Designing a nanobody against a bacterial STAS domain

The target is a STAS domain-containing protein from Chromobacteriaceae, and the sequence used here may be a single domain of it.

Target sequence: MALSIIAGHEQTIYQAAQWRAELDAALRSGEDILLDLSAIEEIDCAGAQVLLWLQREGARLERRVELLSPSRALGAFLLLMGMEDELAFTRGGGGDGS

The binder is a nanobody (VHH) that starts as: EVQLVESGGGLVQPGGSLTLSCAASGFTVSDYDMAWYRQAPGKKRELVAGITTRGTLLYMDSVKGRFTISRDNAKNSVYLQMNSLRAEDTAVYYCARLANPRDLNLGRALSWGQGTLVTVSS

In silico complex, binder last:
Amino acid sequence: MALSIIAGHEQTIYQAAQWRAELDAALRSGEDILLDLSAIEEIDCAGAQVLLWLQREGARLERRVELLSPSRALGAFLLLMGMEDELAFTRGGGGDGS
Amino acid sequence: EVQLVESGGGLVQPGGSLTLSCAASGFTVSDYDMAWYRQAPGKKRELVAGITTRGTLLYMDSVKGRFTISRDNAKNSVYLQMNSLRAEDTAVYYCARLANPRDLNLGRALSWGQGTLVTVSS
């Protein structure tokens, strides 16, 4: 059984600690994690570090973590910062580019 | 006195829609993680959808895209919009107030409503 989580529009330093706590709780539930990133409109390095941590922690716990449908804002931020190869994304389904 | 009162359940055909409401009193819904659970006959109570204090939405994968949880702070209420209903969605649906996000999957709640029955049958 998988848990689908919808990331909110803003994932910056002001949200990072609580977002990480929510994702950590989801990992500890024992479910696979499907994180939908399509709604992100604003992100900074703190938000990106939460995603890197989630990917790393999921791998450490041998848990399936899928980062789905990155928004244009997320993609643009990763490109700007040279981080596009540090996260592995899965397409979440039809039609949404970037 | 804390109360959670569910309403909106009923009999519906497969493919139909229902909106469940959870009216809260004795606390402010935005101060707590809130969730809908369901229990079918002979089965364990399971999480359906959750909304955290910061507004993060969580769904069991089997209902994602069909169900939507929302919160109306002015009405101190939580809703579950259920679309594309299937026979396996038949259950008593419960609104729950949670202490933290960790409790979402453990089924532990500070408060439970009495439940509202949803029957999906042709």
């Amino acid at each position: 059984m998988a848990l689908s989580i919808i990331a909110g529009h803003e994932q910056t330093i002001y949200q990072a600690a609580q977002w990480r706590a929510e994702l950590d709780a989801a990992l500890r539930s024992g479910e696979d994690i499907l994180l939908d990133l399509s709604a992100i409109e604003e992100i900074d390095c703190a938000g990106a570090q939460v995603l890197l941590w989630l990917q790393r922690e999921g791998a450490r716990l041998e848990r399936r973590v899928e980062l789905l449908s990155p928004s244009r804002a997320l993609g643009a931020f990763l490109l700007l910062m040279g981080m596009e190869d540090e996260l592995a994304f899965t397409r979440g389904g039809g039609g949404d580019g970037s | 006195e804390v109360q959670l009162v569910e309403s909106g359940g009923g009999l519906v055909q497969p493919g139909g829609s229902l909106t469940l409401s959870c009216a809260a009193s004795g606390f402010t819904v935005s101060d707590y993680d809130m969730a809908w659970y369901r229990q079918a006959p002979g089965k364990k109570r399971e999480l359906v959808a959750g909304i955290t204090t910061r507004g993060t939405l969580l769904y069991m994968d089997s209902v994602k895209g069909r169900f939507t949880i929302s919160r109306d702070n002015a009405k101190n209420s939580v809703y579950l919009q259920m679309n594309s209903l299937r026979a396996e969605d038949t259950a008593v649906y419960y609104c729950a107030r949670l202490a933290n996000p960790r409790d979402l999957n453990l089924g532990r709640a500070l408060s439970w409503g009495q439940g509202t029955l949803v029957t999906v049958s042709s």

The site on the target combines a strand, Ala2 to Ile6, and the loop residue Gly8 with a helical surface running from Gln15 to Ser29. The starting nanobody meets it mostly through CDR2, its second binding loop, with further contacts from the framework and CDR3. Numbering is sequential along each chain and follows no antibody scheme.

All structures and binding effects here are computed rather than measured, so they may be mistaken. Each candidate is made from the template, meaning the best design so far, and compared with it.

1. What happens on changing the binder's Arg54 to Phe, at a CDR2 position that rests against Gln18 of the target helix? Computed binding goes down, and the starting design stays as the template. The candidate has no reliable modelled pose, so its contacts cannot explain the loss. One possibility is that a rigid aromatic ring fits this part of the helix poorly.

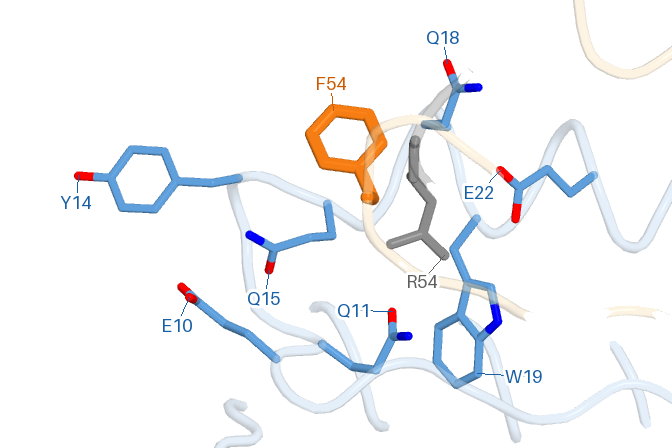
Arg54 to Phe near target Gln15, Gln18, Trp19 and Glu22, with the old side chain gray, the new one orange and target residues blue. In every panel, a dashed line is a polar contact in that particular model; only those that persist from model to model count as bonds in the text.

2. Tyr59 in CDR2 makes a backbone hydrogen bond with target Ser4 and lies against target Ile6. How does Tyr59 to Asn fare? It is predicted to diminish binding greatly, and no dependable complex emerges. Asn could in principle make the same backbone bond, which points to the missing ring as the likely problem.

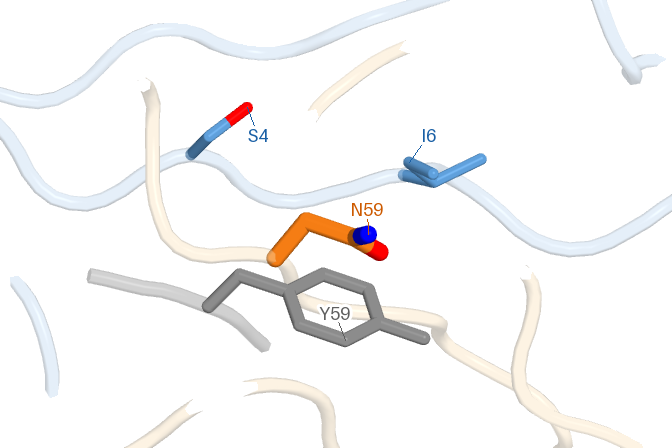
Tyr59 to Asn beside target Ser4 and Ile6.

3. In CDR3, Asn105 touches target Ser29. What does Asn105 to Leu do? Computed binding goes up, and this candidate becomes the template. Leu105 sits against target Leu3, Ala25 and Ala26, bridging the strand and the helix. All three have nonpolar side chains, so the patch probably suits a hydrocarbon better than an amide, which needs hydrogen-bond partners when it leaves water.

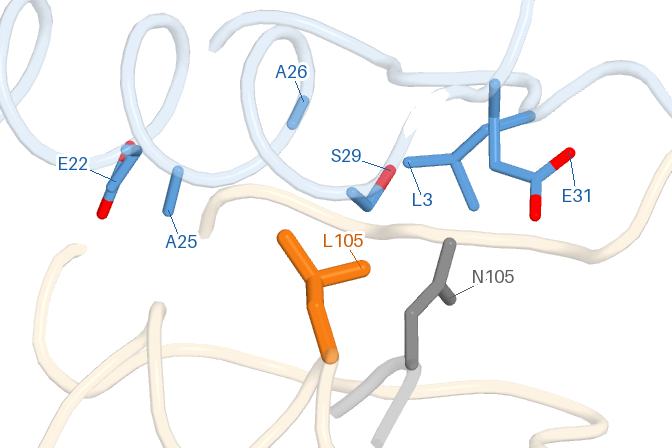
Asn105 to Leu among target Leu3, Ala25, Ala26 and Ser29.

4. Thr52 in CDR2 both hydrogen-bonds to target Glu22 and packs against it. What is the effect of Thr52 to Ile? The substitution is expected to hurt badly, and the nanobody cannot be placed with confidence. Ile keeps the branched shape of Thr but lacks its hydroxyl, so the target's carboxylate probably loses a partner and gains a greasy neighbor.

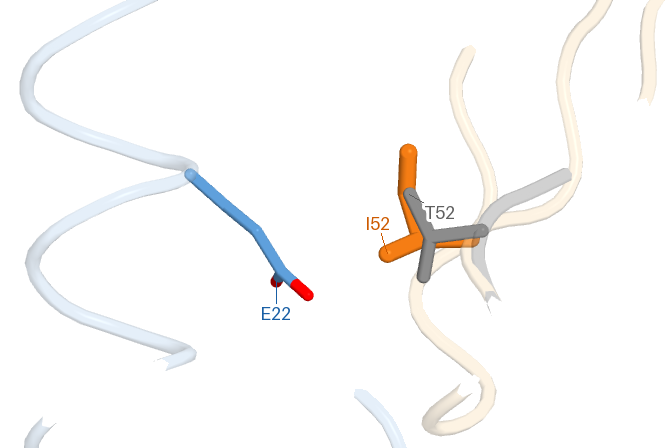
Thr52 to Ile next to target Glu22.

5. What about Thr52 to Arg, which exchanges that hydrogen bond to target Glu22 for a possible salt bridge? Computed binding falls steeply, with no trustworthy pose to inspect. Opposite charges pair well only when geometry allows, and Arg may be much too long for a place where Thr already reaches the carboxylate.

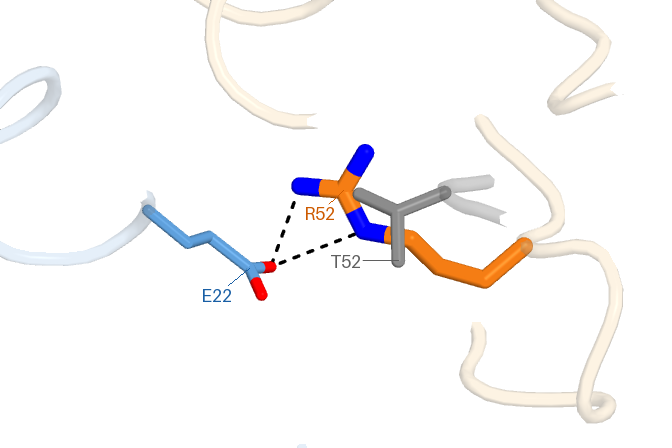
Thr52 to Arg, shown with target Glu22.

6. A second CDR2 threonine, Thr56, also hydrogen-bonds to target Glu22 and leans on it. How does binding respond to Thr56 to His? A large loss is predicted, and the arrangement of the complex becomes uncertain. His can donate a hydrogen bond, but its bulkier ring is unlikely to put the donor where the small hydroxyl sits.

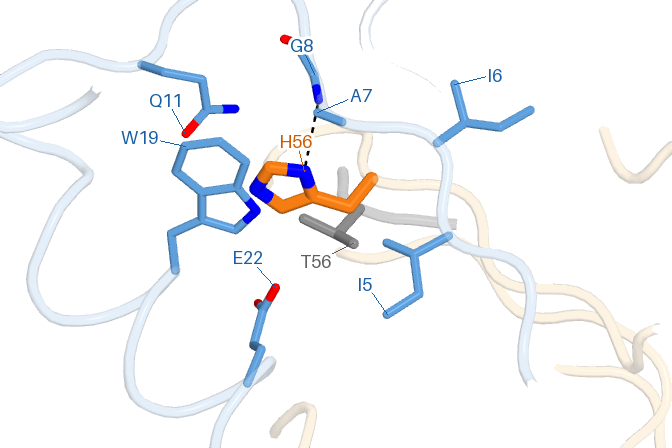
Thr56 to His amid target Ile5, Gly8, Trp19 and Glu22.

7. What follows from combining Leu58 to Val, Tyr59 to Trp and Arg102 to Phe? In the template, Leu58 in CDR2 covers target Leu3 and Ile5, Tyr59 engages target Ser4 and Ile6, and Arg102 in CDR3 only grazes target Ala25. Together the substitutions are expected to hurt severely, and they yield no credible pose. Shrinking one strand contact while enlarging its neighbor may spoil the fit, but no single change can be blamed.

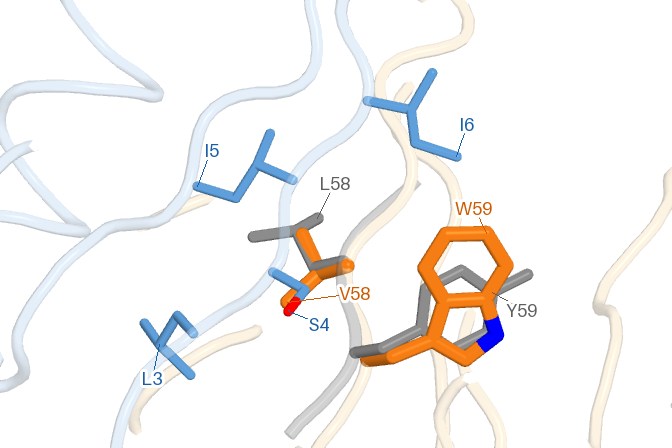
Tyr59 to Trp and Leu58 to Val along target Leu3 to Ile6.

8. Tyr59 to His keeps a ring at the position that pairs with target Ser4 and touches target Ile6. How does it compare with the template? Computed binding drops sharply, leaving no reliable contacts to read. His is smaller and more polar than Tyr, so, like Asn, it may be a poor partner for the hydrocarbon side chain of target Ile6.

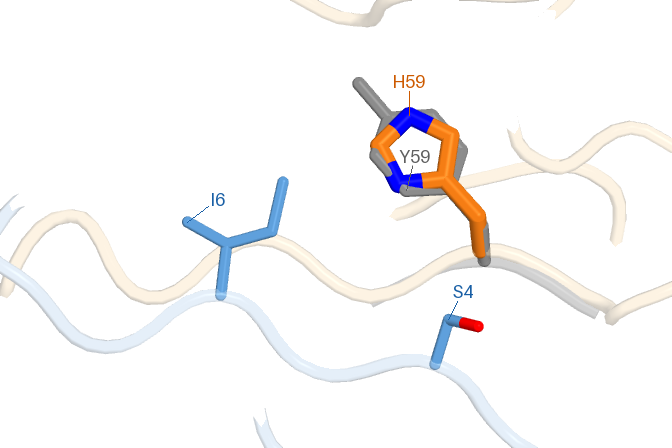
Tyr59 to His near target Ser4 and Ile6.

9. Leu57 in CDR2 holds target Ile6 in two ways, by a hydrogen bond between backbones and by packing. What does Leu57 to Val bring? It is predicted to diminish binding greatly, and the binding mode is unresolved. Although Val generally suits strands, it is one carbon shorter and branches closer to the backbone, so it may fail to reach across to the target side chain.

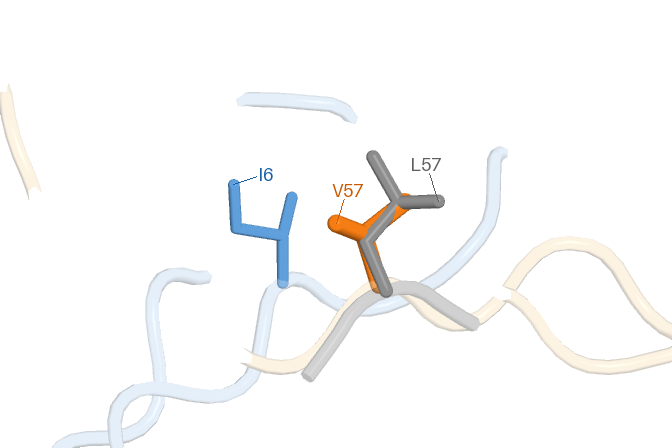
Leu57 to Val beside target Ile6.

10. With Leu105 now in the template, what comes of repeating Tyr59 to Asn, at the contact with target Ser4 and Ile6? Computed binding again goes far down, with no convincing pose. The added packing in CDR3 apparently cannot make up for losing the aromatic side chain.

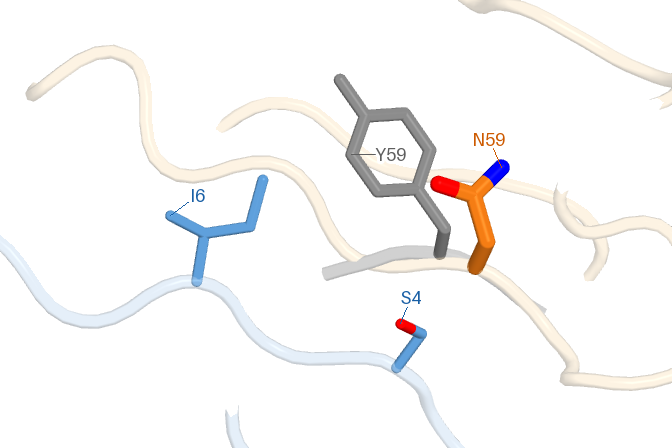
Tyr59 to Asn, drawn with target Ser4 and Ile6.

11. The binder's Leu105 lies on target Leu3, Ala25 and Ala26. Does Leu105 to Met make a difference? Predicted binding is about the same, so the template keeps Leu. Met touches the same three residues and also reaches target Ser29. The patch seems to accept either nonpolar side chain, and an extra contact need not bring an advantage.

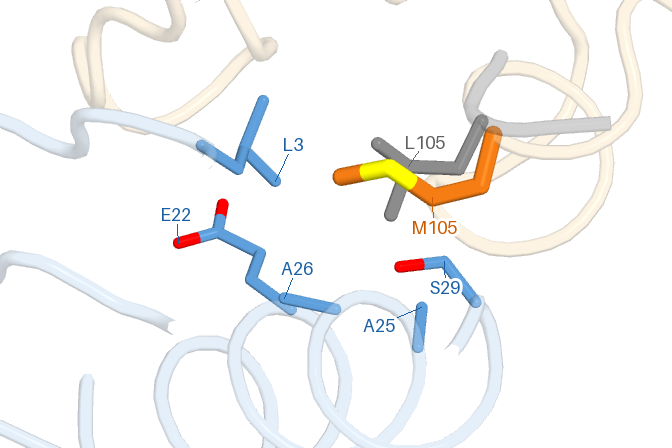
Leu105 to Met among target Leu3, Ala25, Ala26 and Ser29.

12. How does Leu57 to His play out, where Leu pairs with the backbone of target Ile6 and packs against that residue? It is expected to hurt. His57 retains both the hydrogen bond and the packing, so the contacts alone do not explain the decline. A flat, polar ring may simply make a poorer hydrophobic contact than Leu does.

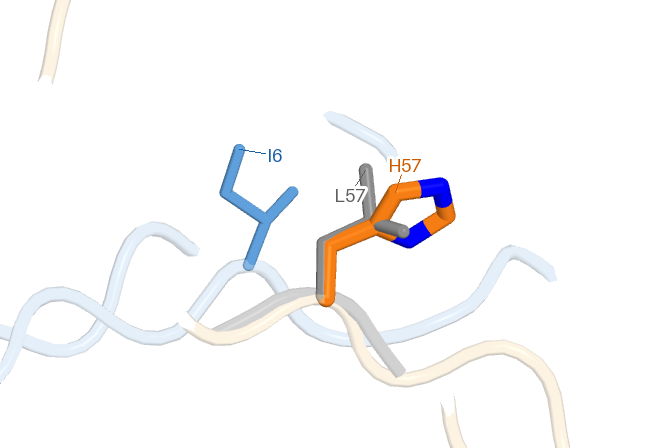
Leu57 to His next to target Ile6.

13. Within CDR2, Thr56 bonds to target Glu22, Leu58 rests on target Leu3 and Ile5, and Tyr59 meets target Ser4 and Ile6. What if a candidate carries Thr56 to Ala, Leu58 to Ile and Tyr59 to Trp? Computed binding goes down heavily, and no pose is well supported. Ala removes a hydroxyl while the other two reshape the surface facing the strand, and any of these could contribute.

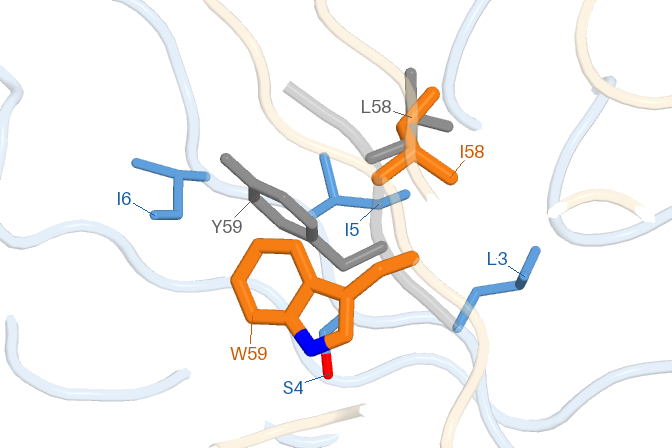
Tyr59 to Trp and Leu58 to Ile along target Leu3 to Ile6.

14. The binder's Arg54 still lies against target Gln18. What is the result of Arg54 to Leu? It is predicted to boost binding greatly, and the candidate becomes the template. Leu54 nestles among target Gln15, Gln18, Trp19 and Glu22, and the binder's Thr53 regains a hydrogen bond to target Gln18 seen in the starting design. A compact nonpolar side chain probably fits against the tryptophan and the carbon stems of its polar neighbors. Since Phe fares poorly here, shape seems to matter along with hydrophobicity.

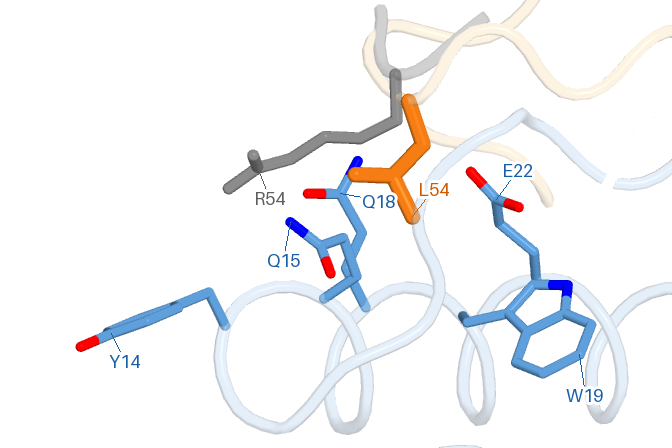
Arg54 to Leu amid target Gln15, Gln18, Trp19 and Glu22.

15. Tyr59 to Phe removes only the hydroxyl from the residue facing target Ser4 and Ile6. Does that matter? Computed binding is essentially unchanged, and Tyr stays in the template. Phe59 keeps the backbone bond to target Ser4 and the contact with target Ile6. Set beside Asn and His, this suggests that the six-membered ring is the useful part and the hydroxyl is dispensable.

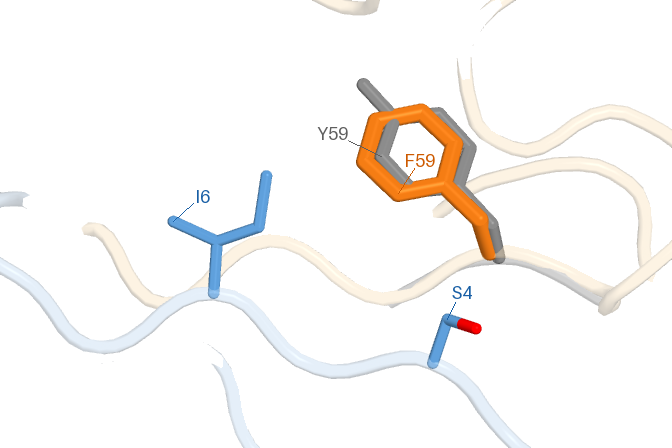
Tyr59 to Phe beside target Ser4 and Ile6.

16. What does Leu57 to Trp do, placing a much larger side chain at the position that bonds to and touches target Ile6? It is expected to hurt greatly. Yet Trp57 keeps both interactions and reaches target Ala7 and His9. In the framework, Asp61 gains a hydrogen bond to target Ser4, and Lys64 a salt bridge with target Asp36. These contacts do not account for the loss, though the bulky indole may strain the fit between the strands.

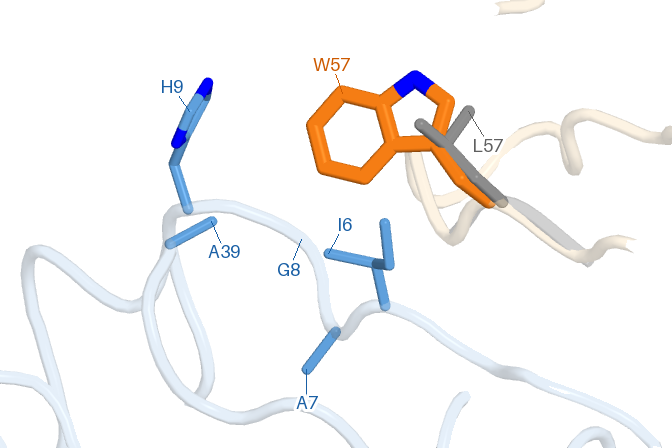
Leu57 to Trp near target Ile6, Ala7, Gly8 and His9.

17. How do Thr56 to Leu, Leu57 to Val and Leu58 to Met fare together? In the template, Thr56 hydrogen-bonds to target Glu22, Leu57 pairs with target Ile6, and Leu58 covers target Leu3 and Ile5. Computed binding plunges, and the nanobody has no dependable placement. Val57 alone is already costly on an earlier template and losing the hydroxyl may add to that, while the effect of Met58 cannot be separated.

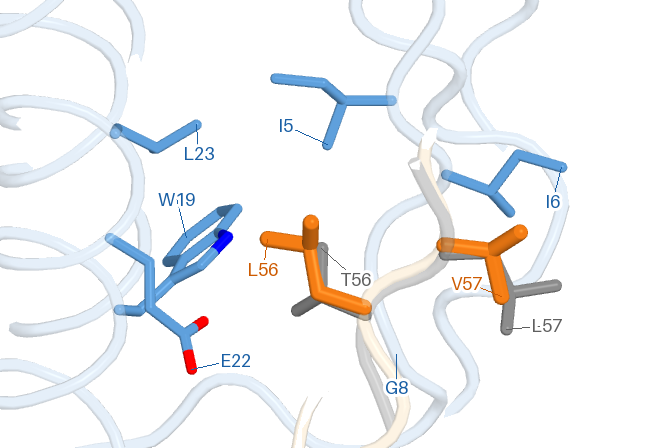
Thr56 to Leu and Leu57 to Val with target Ile5, Ile6, Trp19 and Glu22.

18. In CDR3, Pro101 touches target Glu22, Arg102 sits near the likewise positive target Arg28, and Leu104 makes no lasting target contact. What comes of Pro101 to Met, Arg102 to Lys and Leu104 to Met? The set is expected to help, and all three enter the template. Met101 lies against target Glu22 and Ala25, Lys102 just brushes target Ala25, and Met104 still has no steady partner. Meanwhile the binder's Asp61 and Leu105 lose touch with target Ala2 and Ala26, respectively. Broader helix packing and less charge repulsion are both plausible reasons, but neither is isolated.

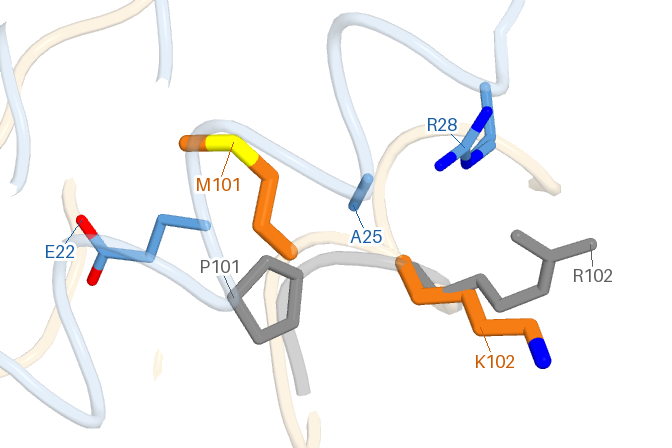
Pro101 to Met and Arg102 to Lys near target Glu22, Ala25 and Arg28.

19. What happens with Thr52 to Pro, where Thr hydrogen-bonds to target Glu22 and presses against it? Computed binding goes down by a wide margin, and the template stands. Pro52 still touches target Glu22, but the hydrogen bond is gone. Contacts gained by the binder's Met60, Asp61 and Leu105, with target Met1, Ala2 and Ala26 respectively, do not compensate. As with Ile and Arg, the missing hydroxyl is a likely cause, and Pro may also constrain the loop.

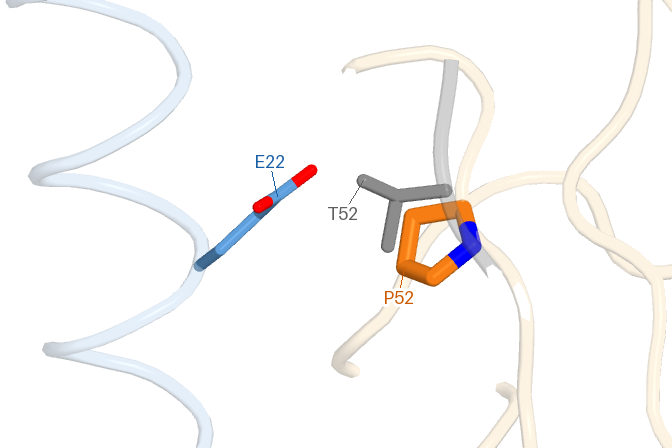
Thr52 to Pro beside target Glu22.

The best design overall is candidate 18, which is predicted to bind far better than the start and has a confidently modelled interface. It carries Arg54 to Leu, Pro101 to Met, Arg102 to Lys, Leu104 to Met and Asn105 to Leu.

Final sequence: EVQLVESGGGLVQPGGSLTLSCAASGFTVSDYDMAWYRQAPGKKRELVAGITTLGTLLYMDSVKGRFTISRDNAKNSVYLQMNSLRAEDTAVYYCARLANMKDMLLGRALSWGQGTLVTVSS

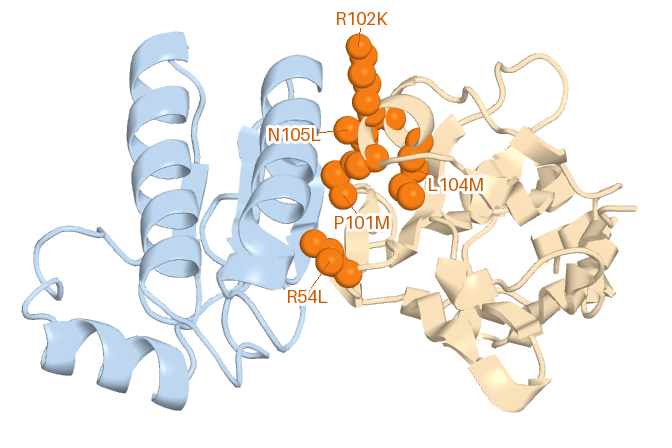
The whole final complex, with the target pale blue, the binder pale orange and side chains that differ from the start as orange spheres.

Along the target strand, the predictions favor a binder whose positions 57 and 59 pair by their backbones with target Ile6 and Ser4. The side chains matter too, with Leu preferred at 57 and Tyr or Phe at 59. Between them, Leu58 covers target Leu3 and Ile5, though its own tolerance is unknown because it changes only alongside other residues.

On the target helix, the predictions favor small hydroxyl-bearing side chains, with the binder's Thr52 and Thr56 bonding to target Glu22. Its Thr53, which is never varied, bonds to target Gln18. Medium-sized nonpolar side chains complete the interface: Leu at 54 beside target Trp19, and Leu or Met at 105 over target Leu3 and Ala25. Met101, Lys102 and Met104 in CDR3 are favored as a set.

The predictions argue against replacing the binder's Thr52 or Thr56, and against Phe at 54, Val, His or Trp at 57, and Asn or His at 59. They reward side chains of fitting size, shape and polarity more consistently than side chains that simply touch more of the target.